# Substitutions in a minibinder against a DUF4085 family protein

The surface this binder covers is made of beta strands and adjoining loops on a DUF4085 family protein from Zooshikella ganghwensis. All structures here are modelled, so every effect on binding is a prediction rather than a measurement.

Target: MAALCLYGEKVKYFTSEWWASGCENESVIDKYREYYLSISSKLPDQLRSFEENHTLHDANVTSISTDLVKNEVAINFKGWDRELNYPVNYEIYFVGVKSFNQTSLQEDSEIGDLGYWEYEALDGDIEMRMLFASGAQFNVVFNDFRFSVSPRQLCMGG

Starting binder, 64 residues: GKSRVRVTPGKNSVLILFDPKKVKNPNLDMAKLKKMAEKIIATEDEEERAELLEELLEEVEKNI

Predicted complex (target, then binder):
């Protein structure tokens, strides 16, 4: 029987419970790291490059754009460089999108910063599951990945 | 007028843009929306196309 947990939590490693406990269960991190390495050859080159050089930790979603004909989803983030020292904008493009779902805990609450995310290889596709500070989750199923990174300008330049 | 969703049709595209601060729980059926978008692109009559765009917007809004 297919799970009818459409309203349940989709993340498998970095769960809301894990995060609320202060991330103290290090075996979760090790299990995910081992899994990630086991599927890395199935991941797009740009996705691996992004993961090796950048981070979405503490990033805020600023816009979501969906191209319905090309099946592409673009998510723009106000984020930080890998060492969390200076602000950058990330544009993440999910290509060949089969599904895009988002859940949140309350209608009027902010979704908050992106805290953790995880990938799973599916037969021919990849799922990225994102967990936000509010408990909201984005789930995207796709087959290719592109990104761009740019410095974020201050409000006023001299 | 603070719209949660904007639909922007182009020659070969239909884009959906929405502000995640105003849309908390989207559950979009990409296959259904793609079929609707393809019909919009294939429709030359401006009045019929406008009606199809309104239908697409309604479908999106009921699922966000």
């Amino acid at each position: 029987m297919a799970a009818l947990c459409l309203y349940g939590e989709k993340v498998k490693y970095f769960t809301s419970e894990w995060w609320a406990s202060g991330c103290e269960n290090e075996s979760v991190i090790d299990k995910y790291r081992e899994y990630y390495l086991s599927i890395s050859s199935k991941l797009p080159d740009q996705l691996r490059s992004f993961e090796e050089n950048h981070t979405l930790h503490d990033a805020n979603v600023t816009s979501i754009s969906t191209d319905l004909v090309k099946n592409e989803v673009a998510i723009n983030f106000k984020g930080w460089d890998r060492e969390l020292n200076y602000p950058v904008n990330y544009e993440i493009y999910f290509v060949g999108v089969k599904s895009f779902n988002q859940t949140s805990l309350q209608e009027d609450s902010e979704i908050g910063d992106l805290g953790y995310w995880e990938y799973e290889a599916l037969d021919g596709d990849i799922e990225m599951r994102m967990l936000f500070a509010s408990g909201a989750q984005f789930n995207v199923v796709f087959n290719d990945f592109r990104f761009s990174v740019s410095p974020r300008q201050l409000c006023m330049g001299g | 007028g603070k719209s949660r969703v904007r639909v922007t049709p182009g020659k070969n595209s239909v884009l959906i843009l929405f502000d995640p601060k105003k849309v908390k729980n989207p559950n979009l059926d990409m296959a259904k929306l793609k079929k609707m978008a393809e019909k919009i692109i294939a429709t030359e009559d401006e009045e019929e196309r406008a009606e199809l765009l309104e239908e697409l917007l309604e479908e999106v809004e009921k699922n966000i």

The starting binder cannot be placed on the target with confidence. It serves as the current lead until a design surpasses it, and only substitutions that improve on the current lead carry forward.

## L to F at position 56

With L to F at position 56, the binder is predicted to bind worse. This site is in its second helix. Neither version settles into a reliable pose, so contacts cannot explain the difference.

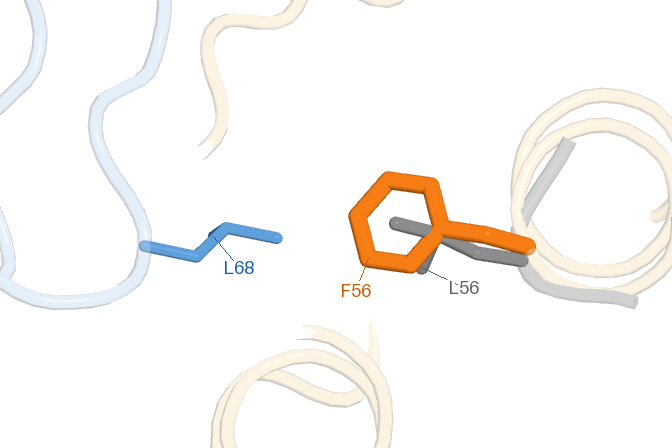
L to F at position 56 with target L68, showing the old side chain in gray, the new in orange and the target in blue. Only one of the repeated predictions is pictured each time, with dashes for its possible hydrogen bonds; some don't hold up in repeat predictions, and the text doesn't count them.

## L to M at position 15, P to F at position 26

For L to M at position 15 with P to F at position 26, the prediction is strongly favorable. A credible pose now appears. M15, on the binder's second strand, rests against target T66 and D67. F26, on its third, lies along target F100, N101 and Q102 and forms a backbone hydrogen bond with Q102.

Proline lacks the amide hydrogen used in strand pairing, so removing it may allow this bond, although neither substitution is tested alone. Both carry forward in the new lead.

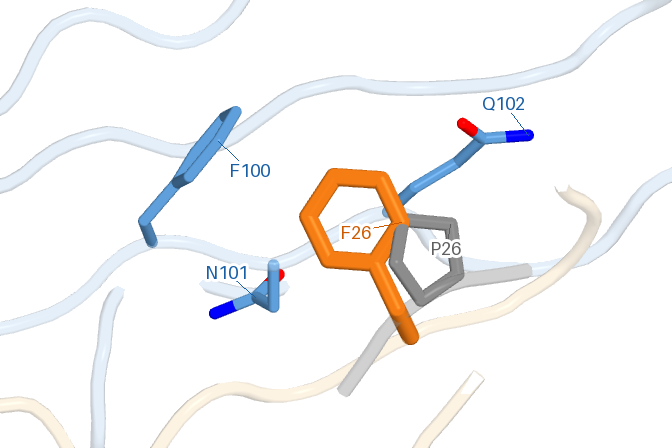
P to F at position 26 with target F100, N101 and Q102.

## L to I at position 28, M to W at position 30

With L to I at position 28 and M to W at position 30, predicted binding suffers badly. L28 pairs its backbone with target F100, whereas I28 only grazes it. In the binder's first helix, W30 reaches target L68, V73, S99 and F100 but gives up methionine's contact with N71. The bulky ring may be disturbing the neighboring strand pairing.

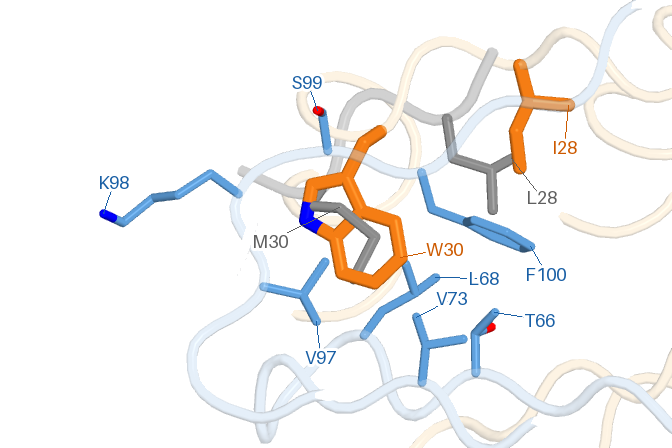
M to W at position 30 and L to I at position 28 with target T66, L68, V73 and V97 through F100.

## P to F at position 20, N to L at position 25

The expected effect of P to F at position 20 with N to L at position 25 is much weaker binding. Binder loop residue 20 trades packing along target V61 through S63 for a backbone bond to T62. L25 loses asparagine's hydrogen bond to target S104 and pairs with S109 instead. Binder F26 also leaves target F100 and N101, suggesting a rearranged loop and strand.

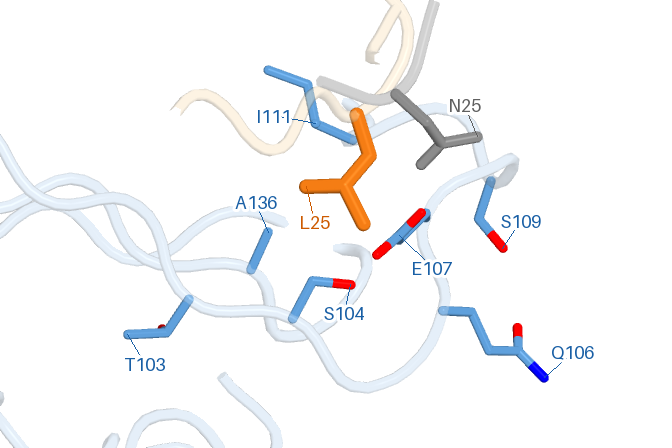
N to L at position 25 with target S104, E107, S109 and I111, the old binder overlaid on the new pose.

## I to S at position 16, F to I at position 18

Changing I to S at position 16 and F to I at position 18 seems to hurt modelled binding. Both second-strand residues keep their backbone bonds, to target T66 and I64 respectively, and still touch target L68 and I64. The contacts explain little, though the smaller side chains may bury less nonpolar surface.

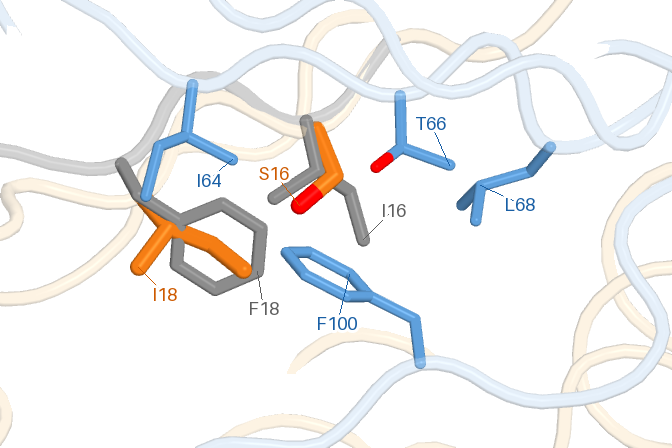
I to S at position 16 and F to I at position 18 with target I64, T66, L68 and F100.

## N to T at position 25, F to Q at position 26

With N to T at position 25 and F to Q at position 26, the binder is expected to bind worse. T25 loses the hydrogen bond to target S104. Q26 stays paired with target Q102 but no longer covers F100 or N101. Binder L28 loses its backbone bond too, so the whole third strand appears looser.

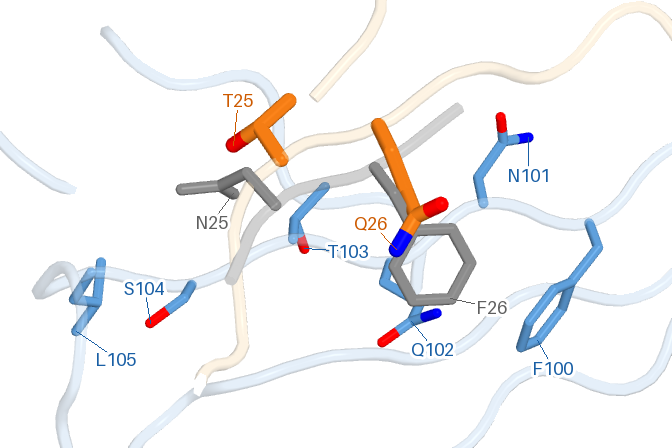
F to Q at position 26 and N to T at position 25 with target F100 through L105.

## K to E at position 24, F to G at position 26

For K to E at position 24 with F to G at position 26, the computed verdict is strongly unfavorable. The binder's loop lysine hydrogen-bonds to the backbone of target S109. Glutamate instead puts negative charge beside target E107 and D108, which probably repel it. G26 keeps the pairing with target Q102 but has no side chain to pack.

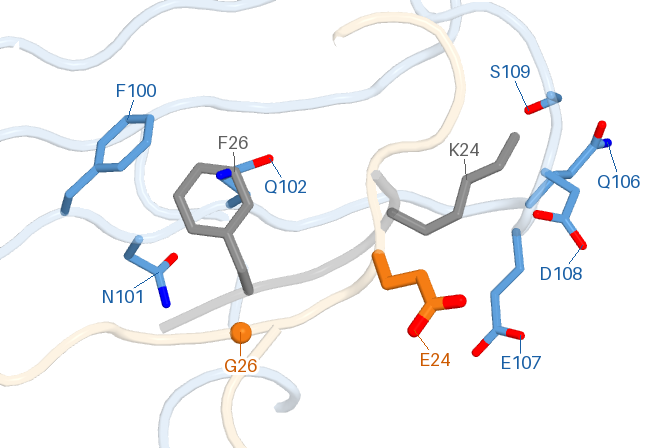
K to E at position 24 and F to G at position 26 with target F100 through Q102 and Q106 through S109.

## L to K at position 28, K to E at position 34

After L to K at position 28 and K to E at position 34, predicted binding drops sharply. K28 loses the backbone pairing with target F100. In the binder's first helix, K34 lies against target V69 and bonds to its backbone, while E34 bonds to N71 instead. Glutamate cannot replace lysine as a hydrogen bond donor, but either substitution could account for the drop.

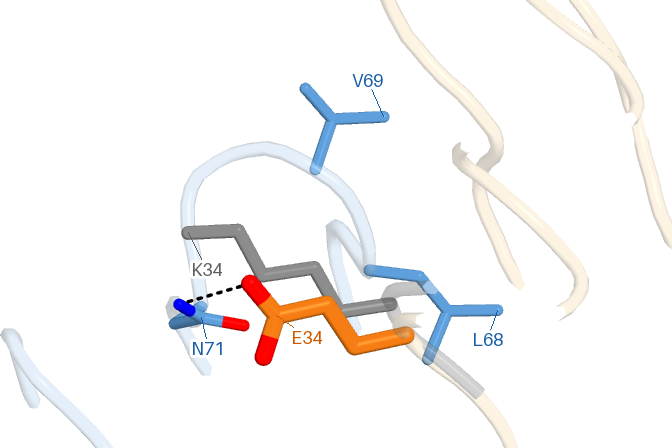
K to E at position 34 with target L68, V69 and N71.

## F to V at position 18

F to V at position 18 does essentially nothing to predicted binding. Valine keeps the backbone bond to target I64 but stops packing against it, and binder P20 takes up that contact. An aromatic ring therefore seems dispensable here, and the current lead is unchanged.

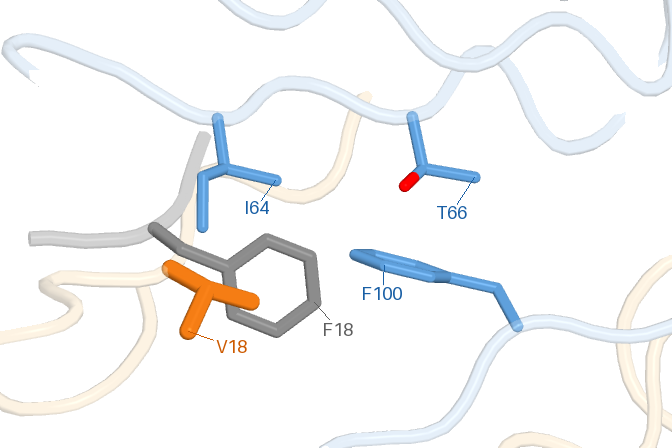
F to V at position 18 with target I64, T66 and F100.

## I to N at position 16, V to H at position 23

Changing I to N at position 16 and V to H at position 23 seems to hurt modelled binding greatly. Binder V23 only brushes target Q102, whereas H23 bonds to Q102 and D108 and touches I111. However, N16 loses both the pairing with target T66 and the packing against L68. The pose shifts and binder V14 unpairs from target L68, changes that the new bonds apparently fail to offset.

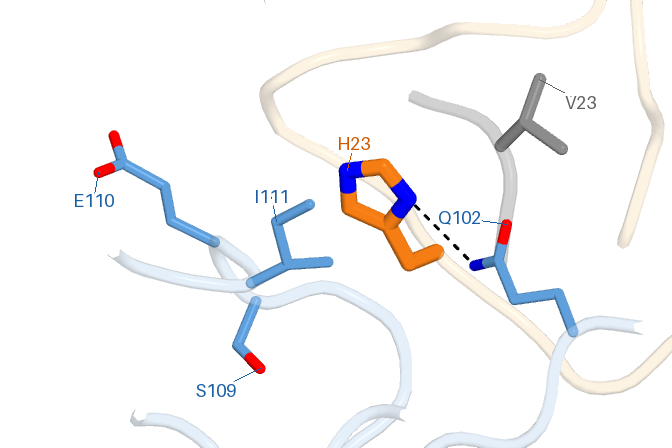
V to H at position 23 with target Q102, S109, E110 and I111.

## L to P at position 56

With L to P at position 56, the binder is predicted to bind worse. Leucine sits against target L68, which proline scarcely reaches, and proline may also distort the helix. Together with the earlier phenylalanine result, this suggests that leucine's shape suits the site.

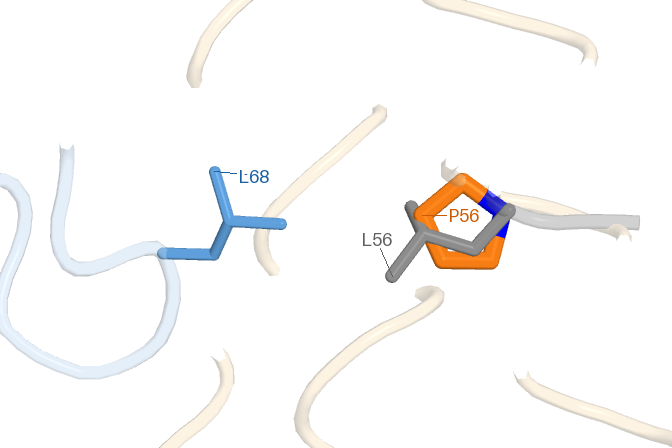
L to P at position 56 with target L68.

## N to T at position 25, M to V at position 30

For N to T at position 25 with M to V at position 30, the prediction is unfavorable. T25 again gives up the bond to target S104. Methionine spans target T66, N71, V97 and K98, while valine retains only K98, plausibly because it is too short.

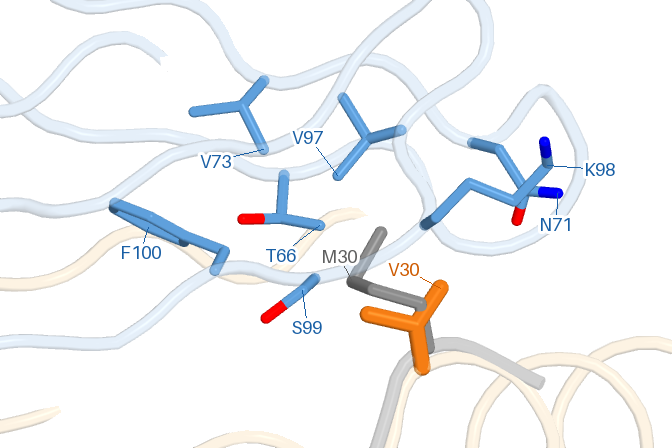
M to V at position 30 with target T66, N71, V97 and K98.

## K to W at position 34

With K to W at position 34, computed binding suffers heavily. Tryptophan only skims target L68 and V69, losing lysine's packing and its hydrogen bond to the V69 backbone. This lone substitution shows that position 34 matters, probably because lysine offers a slender chain ending in a hydrogen bond donor.

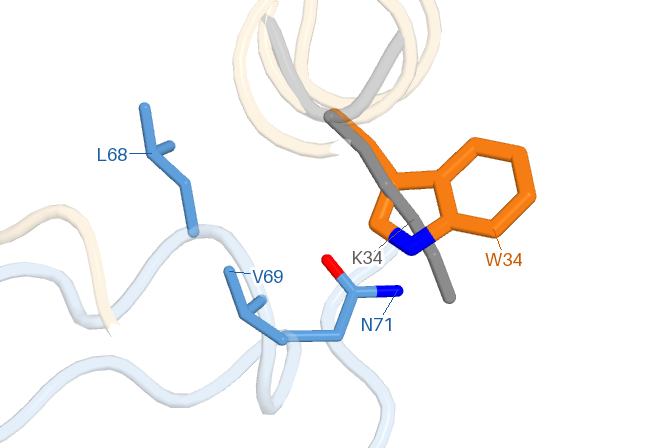
K to W at position 34 with target L68, V69 and N71.

## F to A at position 26

The expected effect of F to A at position 26 is stronger binding. Alanine keeps the backbone bond and packing with target Q102 while releasing F100 and N101. Binder F18 now reaches target F100, and binder P20 engages target I64 and Q102. Removing the ring may let these neighbors settle in. A26 joins M15 in the new lead.

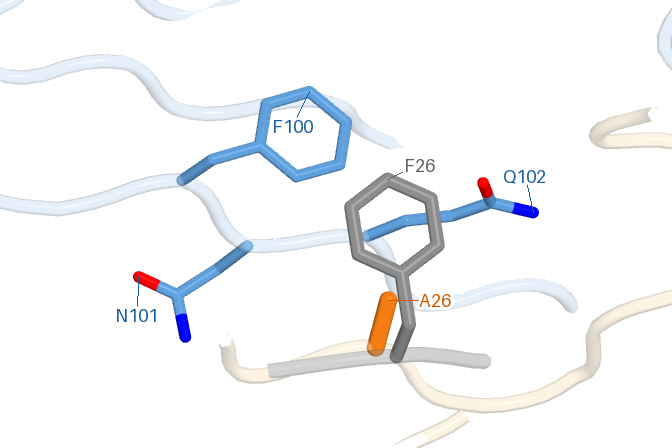
F to A at position 26 with target F100, N101 and Q102.

## M to D at position 30, K to Y at position 34

Changing M to D at position 30 and K to Y at position 34 seems to hurt predicted binding severely. Short, charged aspartate makes no lasting contact with the patch that methionine covers. Tyrosine touches target L68 but loses lysine's hold on V69, so the first helix appears poorly anchored.

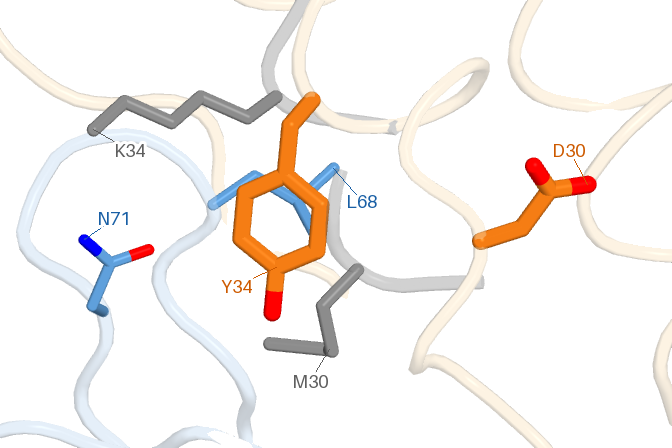
M to D at position 30 and K to Y at position 34 with target L68 and N71, the old binder overlaid on the new pose.

## P to Y at position 20, L to K at position 28

With P to Y at position 20 and L to K at position 28, the binder is expected to bind far worse. In the current lead, P20 contacts target V61, I64 and Q102, and L28 both pairs with and leans on target F100. The new design has no dependable pose, so the loss cannot be traced to particular contacts.

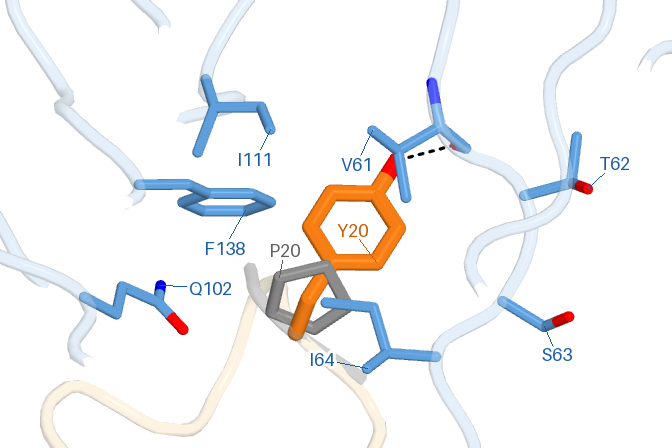
P to Y at position 20 with target V61 through I64, Q102, I111 and F138.

## A to N at position 26, L to I at position 33

For A to N at position 26 with L to I at position 33, the computed call is very unfavorable. N26 keeps target Q102 and adds F100 and N101, while helix residue I33 touches target L68 as leucine does. Elsewhere, binder F18 leaves target F100 and binder P20 leaves target I64. Asparagine may undo the fit that alanine allows, or beta-branched isoleucine may strain the helix.

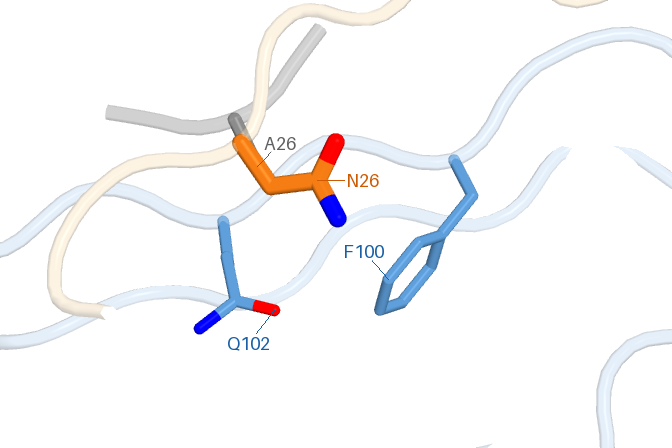
A to N at position 26 with target F100 and Q102.

## I to L at position 16, L to S at position 17

After I to L at position 16 and L to S at position 17, predicted binding improves. L16 preserves the pairing with target T66 and the packing against L68, while S17 largely gives up leucine's contact with target S65. Binder P20 gains target I111, and binder F18 loses its backbone bond to target I64. These mixed changes do not clearly explain the gain. Both substitutions carry forward.

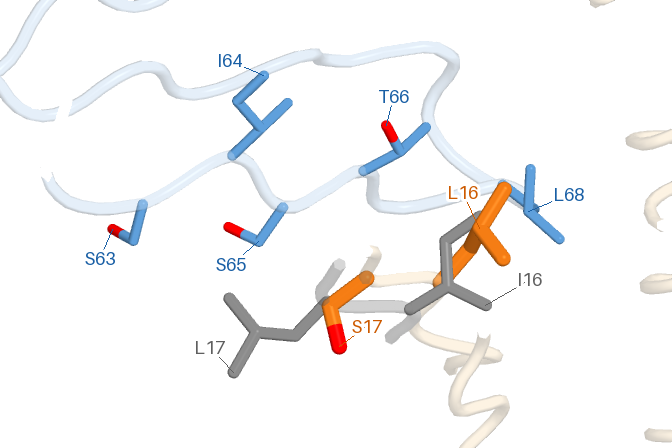
I to L at position 16 and L to S at position 17 with target S63 through T66 and L68.

## N to G at position 25, A to F at position 26

N to G at position 25 with A to F at position 26 leaves modelled binding about the same. Residue 25 meets the target only lightly in either form. F26 regains target F100 and N101, while binder F18 leaves F100 and pairs again with target I64. The exchanges may cancel, and the current lead stays.

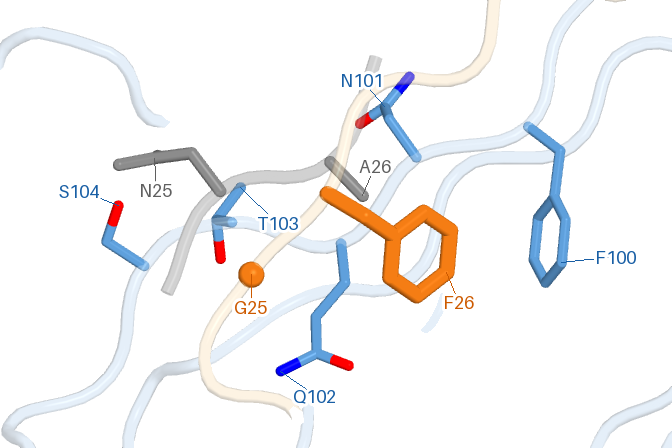
A to F at position 26 and N to G at position 25 with target F100 through S104.

## The final design and what the target wants

The best design carries L to M at position 15, I to L at position 16, L to S at position 17 and P to A at position 26. It is predicted to bind far better than the start, with a confidently modelled interface.

Final binder: GKSRVRVTPGKNSVMLSFDPKKVKNANLDMAKLKKMAEKIIATEDEEERAELLEELLEEVEKNI

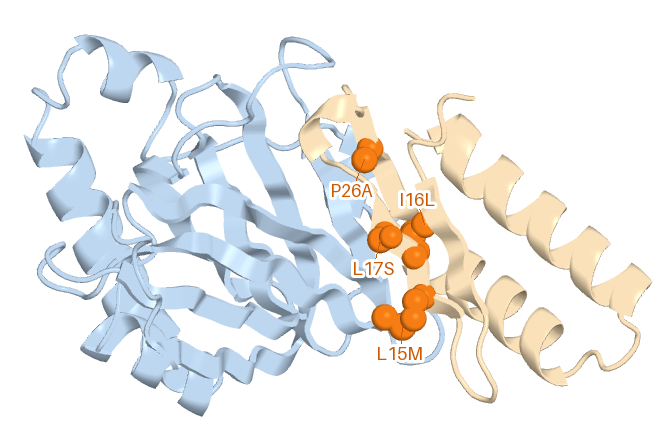
The final complex, with the target pale blue, the binder pale orange and side chains that differ from the start as orange spheres.

The predictions favor a binder that pairs its backbone along two stretches of the target: V14 and L16 with target L68 and T66, and A26 and L28 with target Q102 and F100. They favor an aliphatic side chain at 16 and leucine at 28, though both lessons come from paired substitutions. Alanine beats phenylalanine at 26 in the direct comparison, but smallness is no general rule, since phenylalanine holds level alongside G25 and the design with G26 fares badly. Position 18 tolerates valine in the setting tested.

From the binder's helices, the models favor a long, flexible, nonpolar methionine at 30, lysine at 34 to reach the backbone of target V69, and leucines at 33 and 56 against target L68. In the binder's loop, P20 fits against target I64, I111 and F138, while R4, K21 and K22 form salt bridges with target E107, E110 and D108, respectively, although no substitution tests those bridges.

The predictions argue against proline at 26 or 56, aromatic rings at 20, 30 or 34, and negative charge beside the target's acidic loop. They also discourage gaining new side-chain contacts at the cost of the backbone pairing with target T66 or F100.